The target is the regulatory protein RecX from Gammaproteobacteria.

Target sequence: MRELAAAGWQSDERFAGAFAASKTERGYGPLRIIAELKECGIDAETIAVSIRTGDPCWEERMLQARVRHFGTRVPADRKERARQARYLVNRGFIPERVRRALDTDD

Starting nanobody sequence: QVKLEESGGGLVQAGGSLRLSCAASERTSSTALTAWFRQAPGAEREFVAVIFALSGKTYYADSVKGRFTISRDNAKVTVYLQMNNLKREDTAVYFCAVEVLVYSSGGSRLRSYWGQGTQVTVSS

Predicted starting complex, target first:
Amino acid sequence: MRELAAAGWQSDERFAGAFAASKTERGYGPLRIIAELKECGIDAETIAVSIRTGDPCWEERMLQARVRHFGTRVPADRKERARQARYLVNRGFIPERVRRALDTDD
Amino acid sequence: QVKLEESGGGLVQAGGSLRLSCAASERTSSTALTAWFRQAPGAEREFVAVIFALSGKTYYADSVKGRFTISRDNAKVTVYLQMNNLKREDTAVYFCAVEVLVYSSGGSRLRSYWGQGTQVTVSS
């Protein structure tokens, strides 16, 4: 029983890792990747091993997505901050971290 | 405040090479990325290259891919732009920029800092 569960978990872990790596390279944030892994039937423990939302790499990956879509400058006005924030949140980056990075808290 | 100073610009013949340097006033662990931009007379400032602090990942504008390389020293204080096989259309003022996470009472925020620019002129 444990050996079969362990083998299944290792297969799911390998899938989750490859899925996460592919989605990350395409500019998706952790919340979207987590949601899509859940839709694939991957359990919460396996997802947590594959996606650590507290990892500082997610802020850098958020900046990579921003640079690729909007360039490197901090947005100059509230309309542009909202536009960049909407894009990054829709890509699955964490809203609080997006808001703070773009200085959009009012 | 991060102060940036570009150096290494000058006059060079087409096909030649230059290496630009961007020196920060101090090493900062909160720097998220360093980028190069350029601006030709009468044109808008355009993106050239970027290096990310944690991963070291780089991205280049299509117009410079394969000819320009962005890199950094081990101390991560100085970022370089190696420009090979230079063309007349590379003539511009080149600017270094950084984005830094600046902590405040409400959390961290991105701030951009720019150098004053260094002239690159490519002659025939």

All structures and effects on binding described here are computed predictions, not laboratory measurements.

## Mutant 1: position 110

The binder takes phenylalanine in place of Leu110, a CDR3 residue that rests against target Leu63 and Ala101 and shares a backbone hydrogen bond with the latter. The predicted interaction suffers greatly, and the starting sequence remains the working design. The mutant cannot be placed reliably on RecX, possibly because the ring is too bulky for this site.

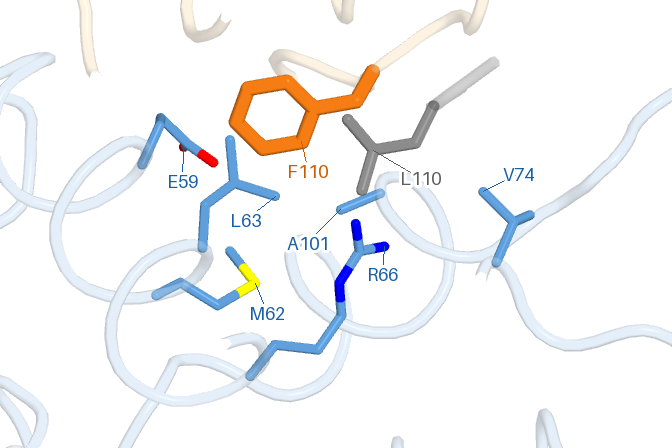
Phenylalanine (orange) in place of binder Leu110 (gray), with target residues including Leu63, Val74 and Ala101 in blue. Only one of the repeated predictions is pictured each time, with dashes for its possible hydrogen bonds; a bond that most other predictions lack is treated as absent in the text.

## Mutant 2: positions 52 and 108

This mutant has tyrosine in place of Phe52 in CDR2 and aspartate in place of Ser108 in CDR3. Phe52 lies against target Glu60, Leu63, Gln64 and Val67, while Ser108 grazes target Glu59, Arg100 and Ala101. If both are applied, predicted binding drops sharply, so neither is kept. No dependable complex emerges, and either substitution could be responsible.

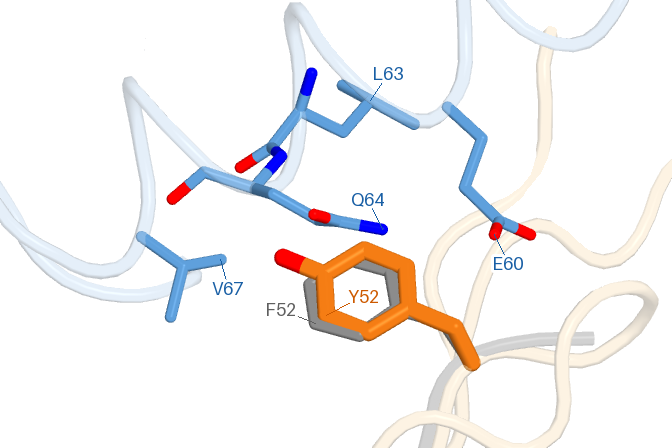
Tyrosine in place of binder Phe52, overlaid on the earlier pose beside target Glu60, Leu63, Gln64 and Val67.

## Mutant 3: position 112

CDR3 receives isoleucine in place of Ser112, which only brushes target Val74. The swap is expected to leave a much weaker binder and is discarded. The binding mode becomes uncertain, suggesting that a branched hydrocarbon fits poorly here despite the nonpolar neighbor.

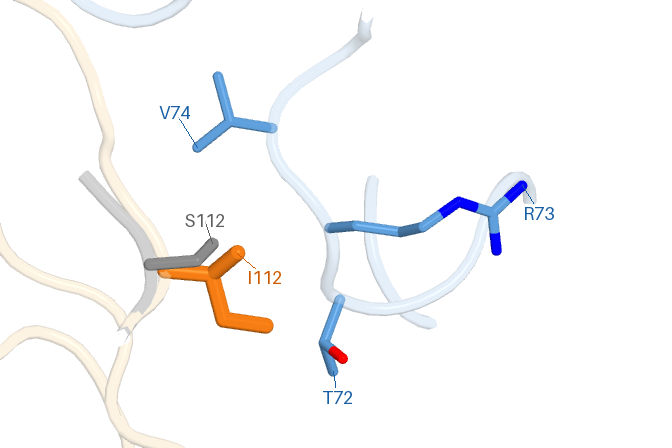
Isoleucine in place of binder Ser112, overlaid on the earlier pose beside target Thr72, Arg73 and Val74.

## Mutant 4: positions 99 and 103

CDR3 takes glutamine in place of Glu99, which forms a salt bridge with target Arg66, and asparagine in place of Tyr103, which has no lasting target contact. With both, modelled affinity rises, and this becomes the working design. Gln99 hydrogen-bonds to target Arg66 and the backbone of target Thr72, while Asn103 finds no consistent partner. An amide can donate a hydrogen bond where a carboxylate cannot, which may help, but this mutant does not separate the substitutions.

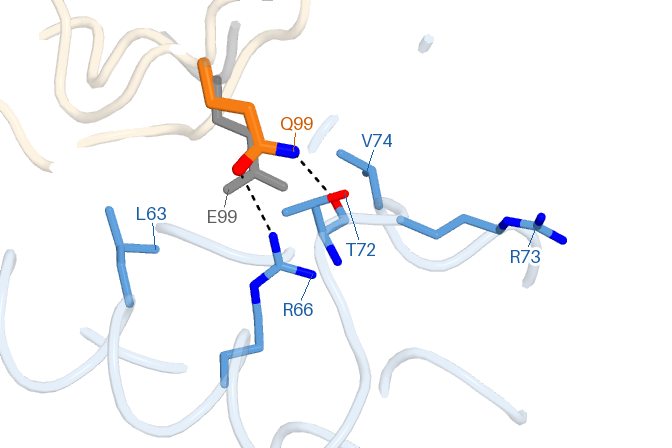
Glutamine in place of binder Glu99, near target Arg66, Thr72 and Val74.

## Mutant 5: position 108

Valine stands in place of binder Ser108, whose backbone now hydrogen-bonds to that of target Ala101. Carrying valine, the binder is impaired in predicted binding relative to the working design, so serine stays. The backbone bond survives, and the contacts do not explain the loss.

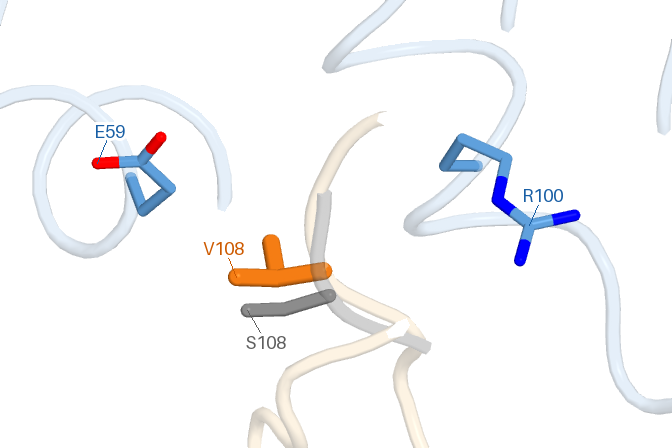
Valine in place of binder Ser108, near target Glu59 and Arg100.

## Mutant 6: position 112

The binder receives aspartate in place of Ser112, a marginal neighbor of target Val74. The computed interaction benefits, and the substitution joins the working design. Asp112 and binder Gln99 both settle against Val74, while binder Leu101 trades target Leu63 for Ala101. The short, charged side chain may help by adjusting how CDR3 sits.

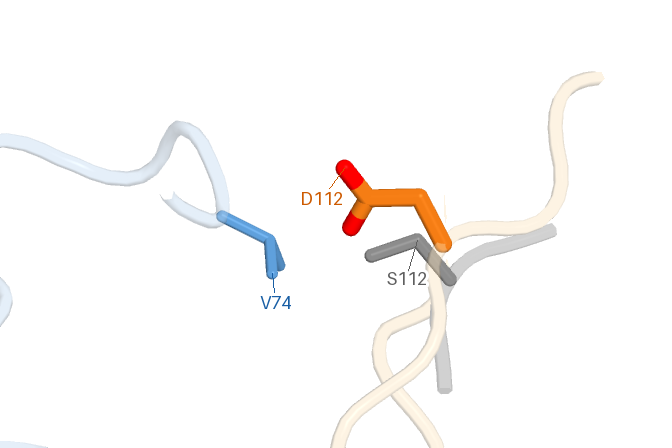
Aspartate in place of binder Ser112, near target Val74.

## Mutant 7: positions 106 and 112

CDR3 carries serine in place of Gly106, which skims target Arg100, and asparagine in place of Asp112, which rests on target Val74. If these are applied, modelled binding goes down steeply, and both are dropped. Ser106 makes no persistent contact, Asn112 scarcely reaches Val74, and binder Gln99 and Leu110 lose their hold on it. That loosening may explain the decline, though neither substitution can be singled out.

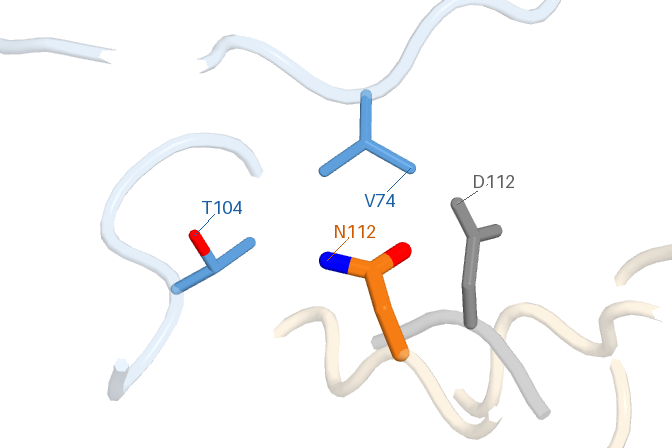
Asparagine in place of binder Asp112, near target Val74 and Thr104.

## Mutant 8: position 109

Glycine is introduced in place of CDR3 Arg109, which leans on target Asp103. Swapping it in yields a stronger predicted binder, which becomes the working design. Gly109 forms a backbone-to-backbone hydrogen bond with target Arg100, and binder Leu110 gains packing against target Ala101. Glycine's flexibility plausibly lets the two main chains approach more favorably.

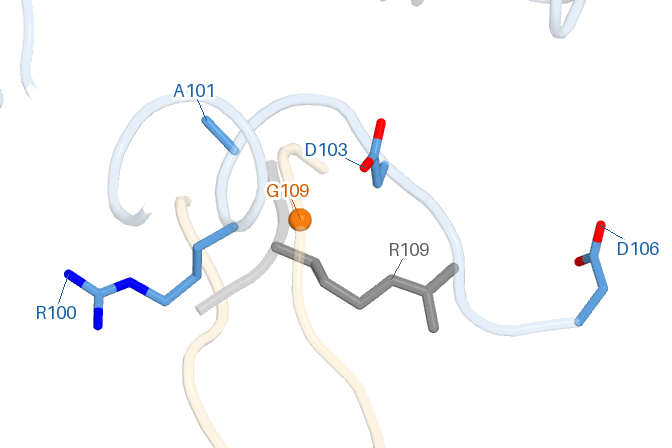
Glycine in place of binder Arg109, near target Arg100, Ala101 and Asp103.

## Mutant 9: position 110

The binder has glutamate in place of Leu110, which now contacts target Leu63, Arg66, Val74 and Ala101 and retains its backbone bond to Ala101. With glutamate, predicted affinity falls heavily, so leucine stays. No credible bound arrangement appears. The cost of burying a charge among largely nonpolar groups probably outweighs any attraction to Arg66.

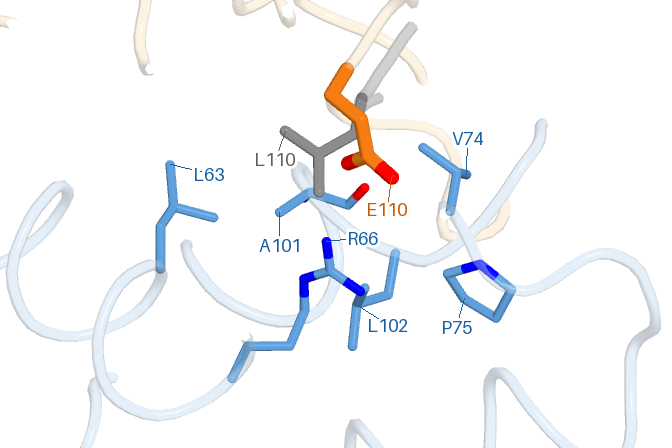
Glutamate in place of binder Leu110, overlaid on the earlier pose beside target Leu63, Arg66, Val74 and Ala101.

## Mutant 10: position 101

CDR3 takes isoleucine in place of Leu101, which touches target Glu59 and Ala101. Carrying it, the binder is essentially unchanged in computed binding, and the working design stands. Ile101 keeps both contacts and adds target Arg100, while binder Leu110 loses packing against Ala101. The gain and loss may cancel.

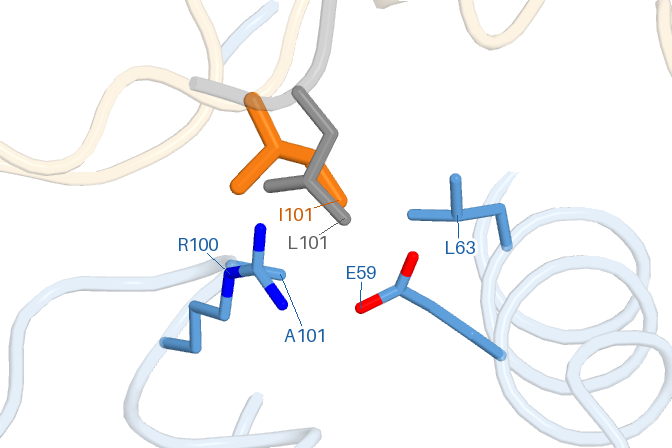
Isoleucine in place of binder Leu101, near target Glu59, Arg100 and Ala101.

## Mutant 11: position 52

Arginine appears in place of binder Phe52, whose ring covers Glu60, Leu63, Gln64 and Val67 on a target helix. The modelled interaction suffers severely, and phenylalanine is retained. The mutant has no well-defined position on RecX. Although arginine could pair with Glu60, it is probably a poor cover for nonpolar Leu63 and Val67.

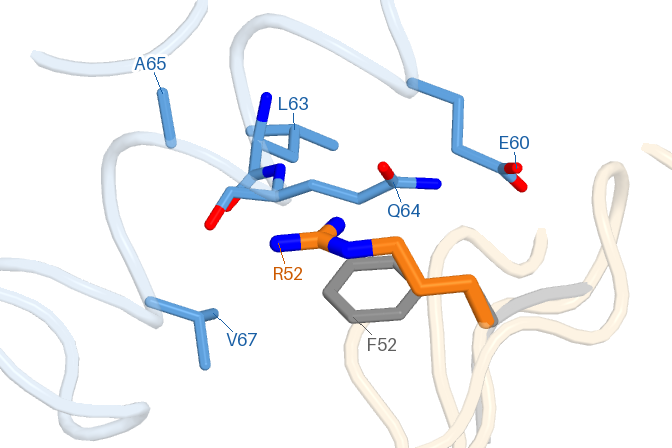
Arginine in place of binder Phe52, overlaid on the earlier pose beside target Glu60, Leu63, Gln64 and Val67.

## Mutant 12: position 103

Tyrosine returns in place of binder Asn103, which lightly touches target Arg100. If this reversion is applied, predicted binding stays about flat, so asparagine remains. Tyr103 hydrogen-bonds to target Glu59 and lies against it and Arg100, without evident benefit. This suggests that Gln99 drove the gain in mutant 4, although the surrounding loop has since changed.

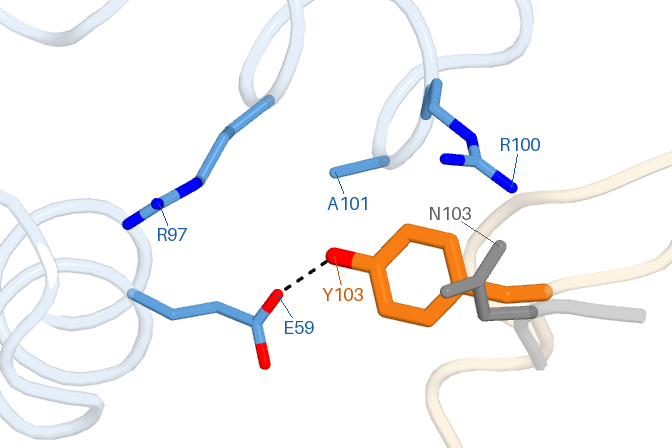
Tyrosine in place of binder Asn103, near target Glu59 and Arg100.

## Mutant 13: position 112

The binder carries glycine in place of Asp112, which sits against target Val74. This swap is predicted to leave a far weaker binder and is not kept. Gly112 has no stable target contact, and binder Leu110 also parts from Val74. Aspartate therefore seems to support the packing of its neighbors.

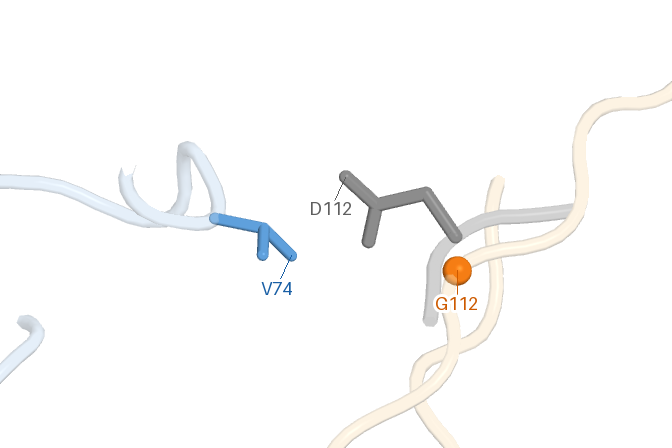
Glycine in place of binder Asp112, near target Val74.

## Mutant 14: position 59

CDR2 receives serine in place of Tyr59, which lies against target Arg68. With serine, computed affinity holds roughly steady, and the working design keeps tyrosine. The Arg68 contact disappears, as does that between binder Lys57 and target Gln64, so both appear to contribute little.

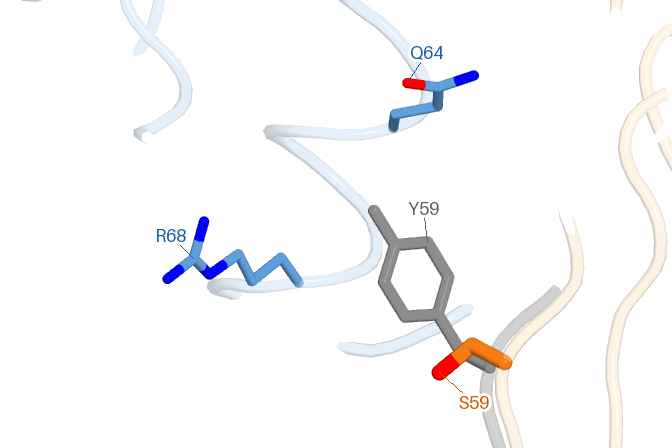
Serine in place of binder Tyr59, near target Gln64 and Arg68.

## Mutant 15: position 55

Tyrosine stands in place of CDR2 Ser55, which hydrogen-bonds to target Glu60 and Gln64 through its hydroxyl and to Glu60 through its backbone. Carrying tyrosine, the binder is impaired in modelled binding, so serine stays. Tyr55 reaches target Cys57 but keeps only the backbone bond. Binder Ala53 loses its bond to Glu60, and binder Leu54 and Leu110 leave target Cys57 and Val74, respectively. The large ring likely disrupts a compact polar network.

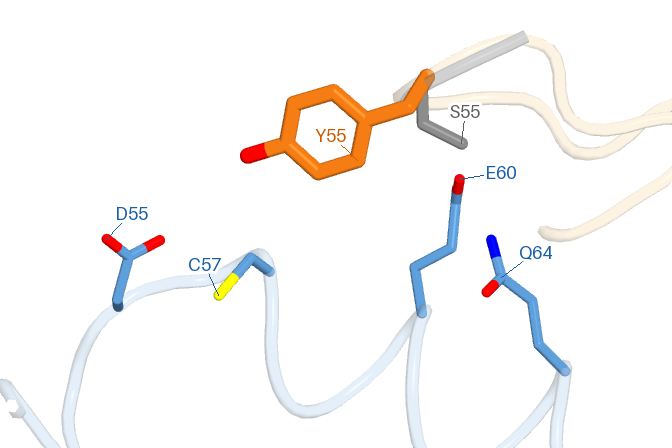
Tyrosine in place of binder Ser55, near target Cys57, Glu60 and Gln64.

## Mutant 16: position 109

The binder takes glutamate in place of Gly109, whose main chain bonds to that of target Arg100. The predicted interaction suffers greatly, and glycine is retained. No trustworthy complex results. Glutamate may both restrict the backbone and repel target Asp103, which the original arginine could attract.

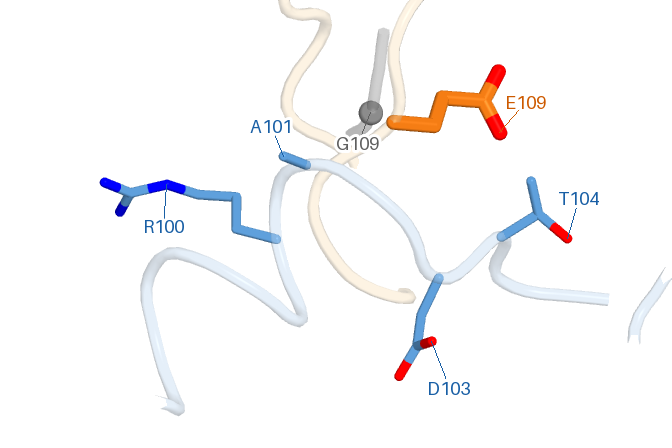
Glutamate in place of binder Gly109, overlaid on the earlier pose beside target Arg100, Ala101 and Asp103.

## Mutant 17: positions 52 and 110

The binder has tryptophan in place of Phe52, which contacts target Glu60, Leu63, Gln64 and Val67, and valine in place of Leu110, which contacts target Leu63, Arg66, Val74 and Ala101. If both are applied, computed binding goes down sharply, and neither is kept. The binder's placement is unresolved. Tryptophan may be too large or valine too short, but their effects cannot be separated.

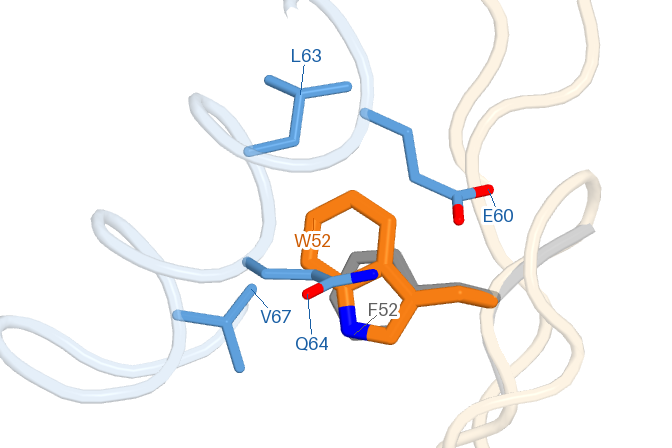
Tryptophan in place of binder Phe52, overlaid on the earlier pose beside target Glu60, Leu63, Gln64 and Val67.

## The final design and what RecX favors

The best design is mutant 8: QVKLEESGGGLVQAGGSLRLSCAASERTSSTALTAWFRQAPGAEREFVAVIFALSGKTYYADSVKGRFTISRDNAKVTVYLQMNNLKREDTAVYFCAVQVLVNSSGGSGLRDYWGQGTQVTVSS

It has glutamine in place of Glu99, asparagine in place of Tyr103, glycine in place of Arg109 and aspartate in place of Ser112. Its predicted binding is far better than that of the starting nanobody, and its interface is modelled with confidence.

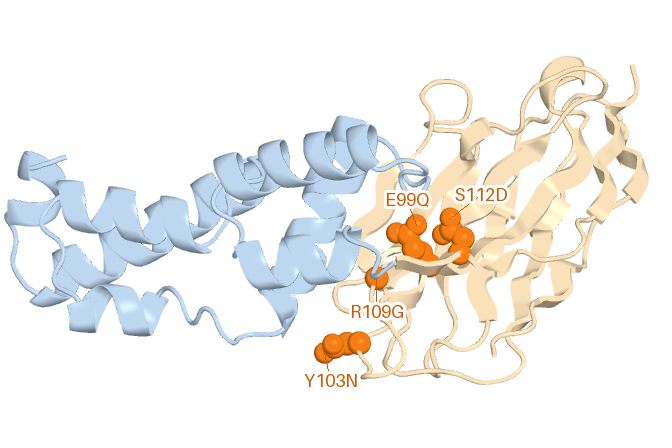
The final complex, with RecX pale blue, the binder pale orange and side chains that differ from the start as orange spheres.

The predictions favor two hydrophobic anchors on the binder: Phe52 against target Leu63 and Val67, and Leu110 among target Leu63, Val74 and Ala101. Around them, they favor a small hydroxyl at binder position 55 for target Glu60 and Gln64, glycine at 109 for backbone pairing with target Arg100, aspartate at 112 beside target Val74, and probably an amide at 99 to link target Arg66 and Thr72. Binder positions 59, 101 and 103 tolerate the alternatives tried.

The predictions disfavor charge at either anchor, an aromatic ring at binder position 110 or 55, valine at 108, glutamate at 109, and isoleucine or glycine at 112. Overall, they reward close fit and well-placed hydrogen bonds more than added bulk.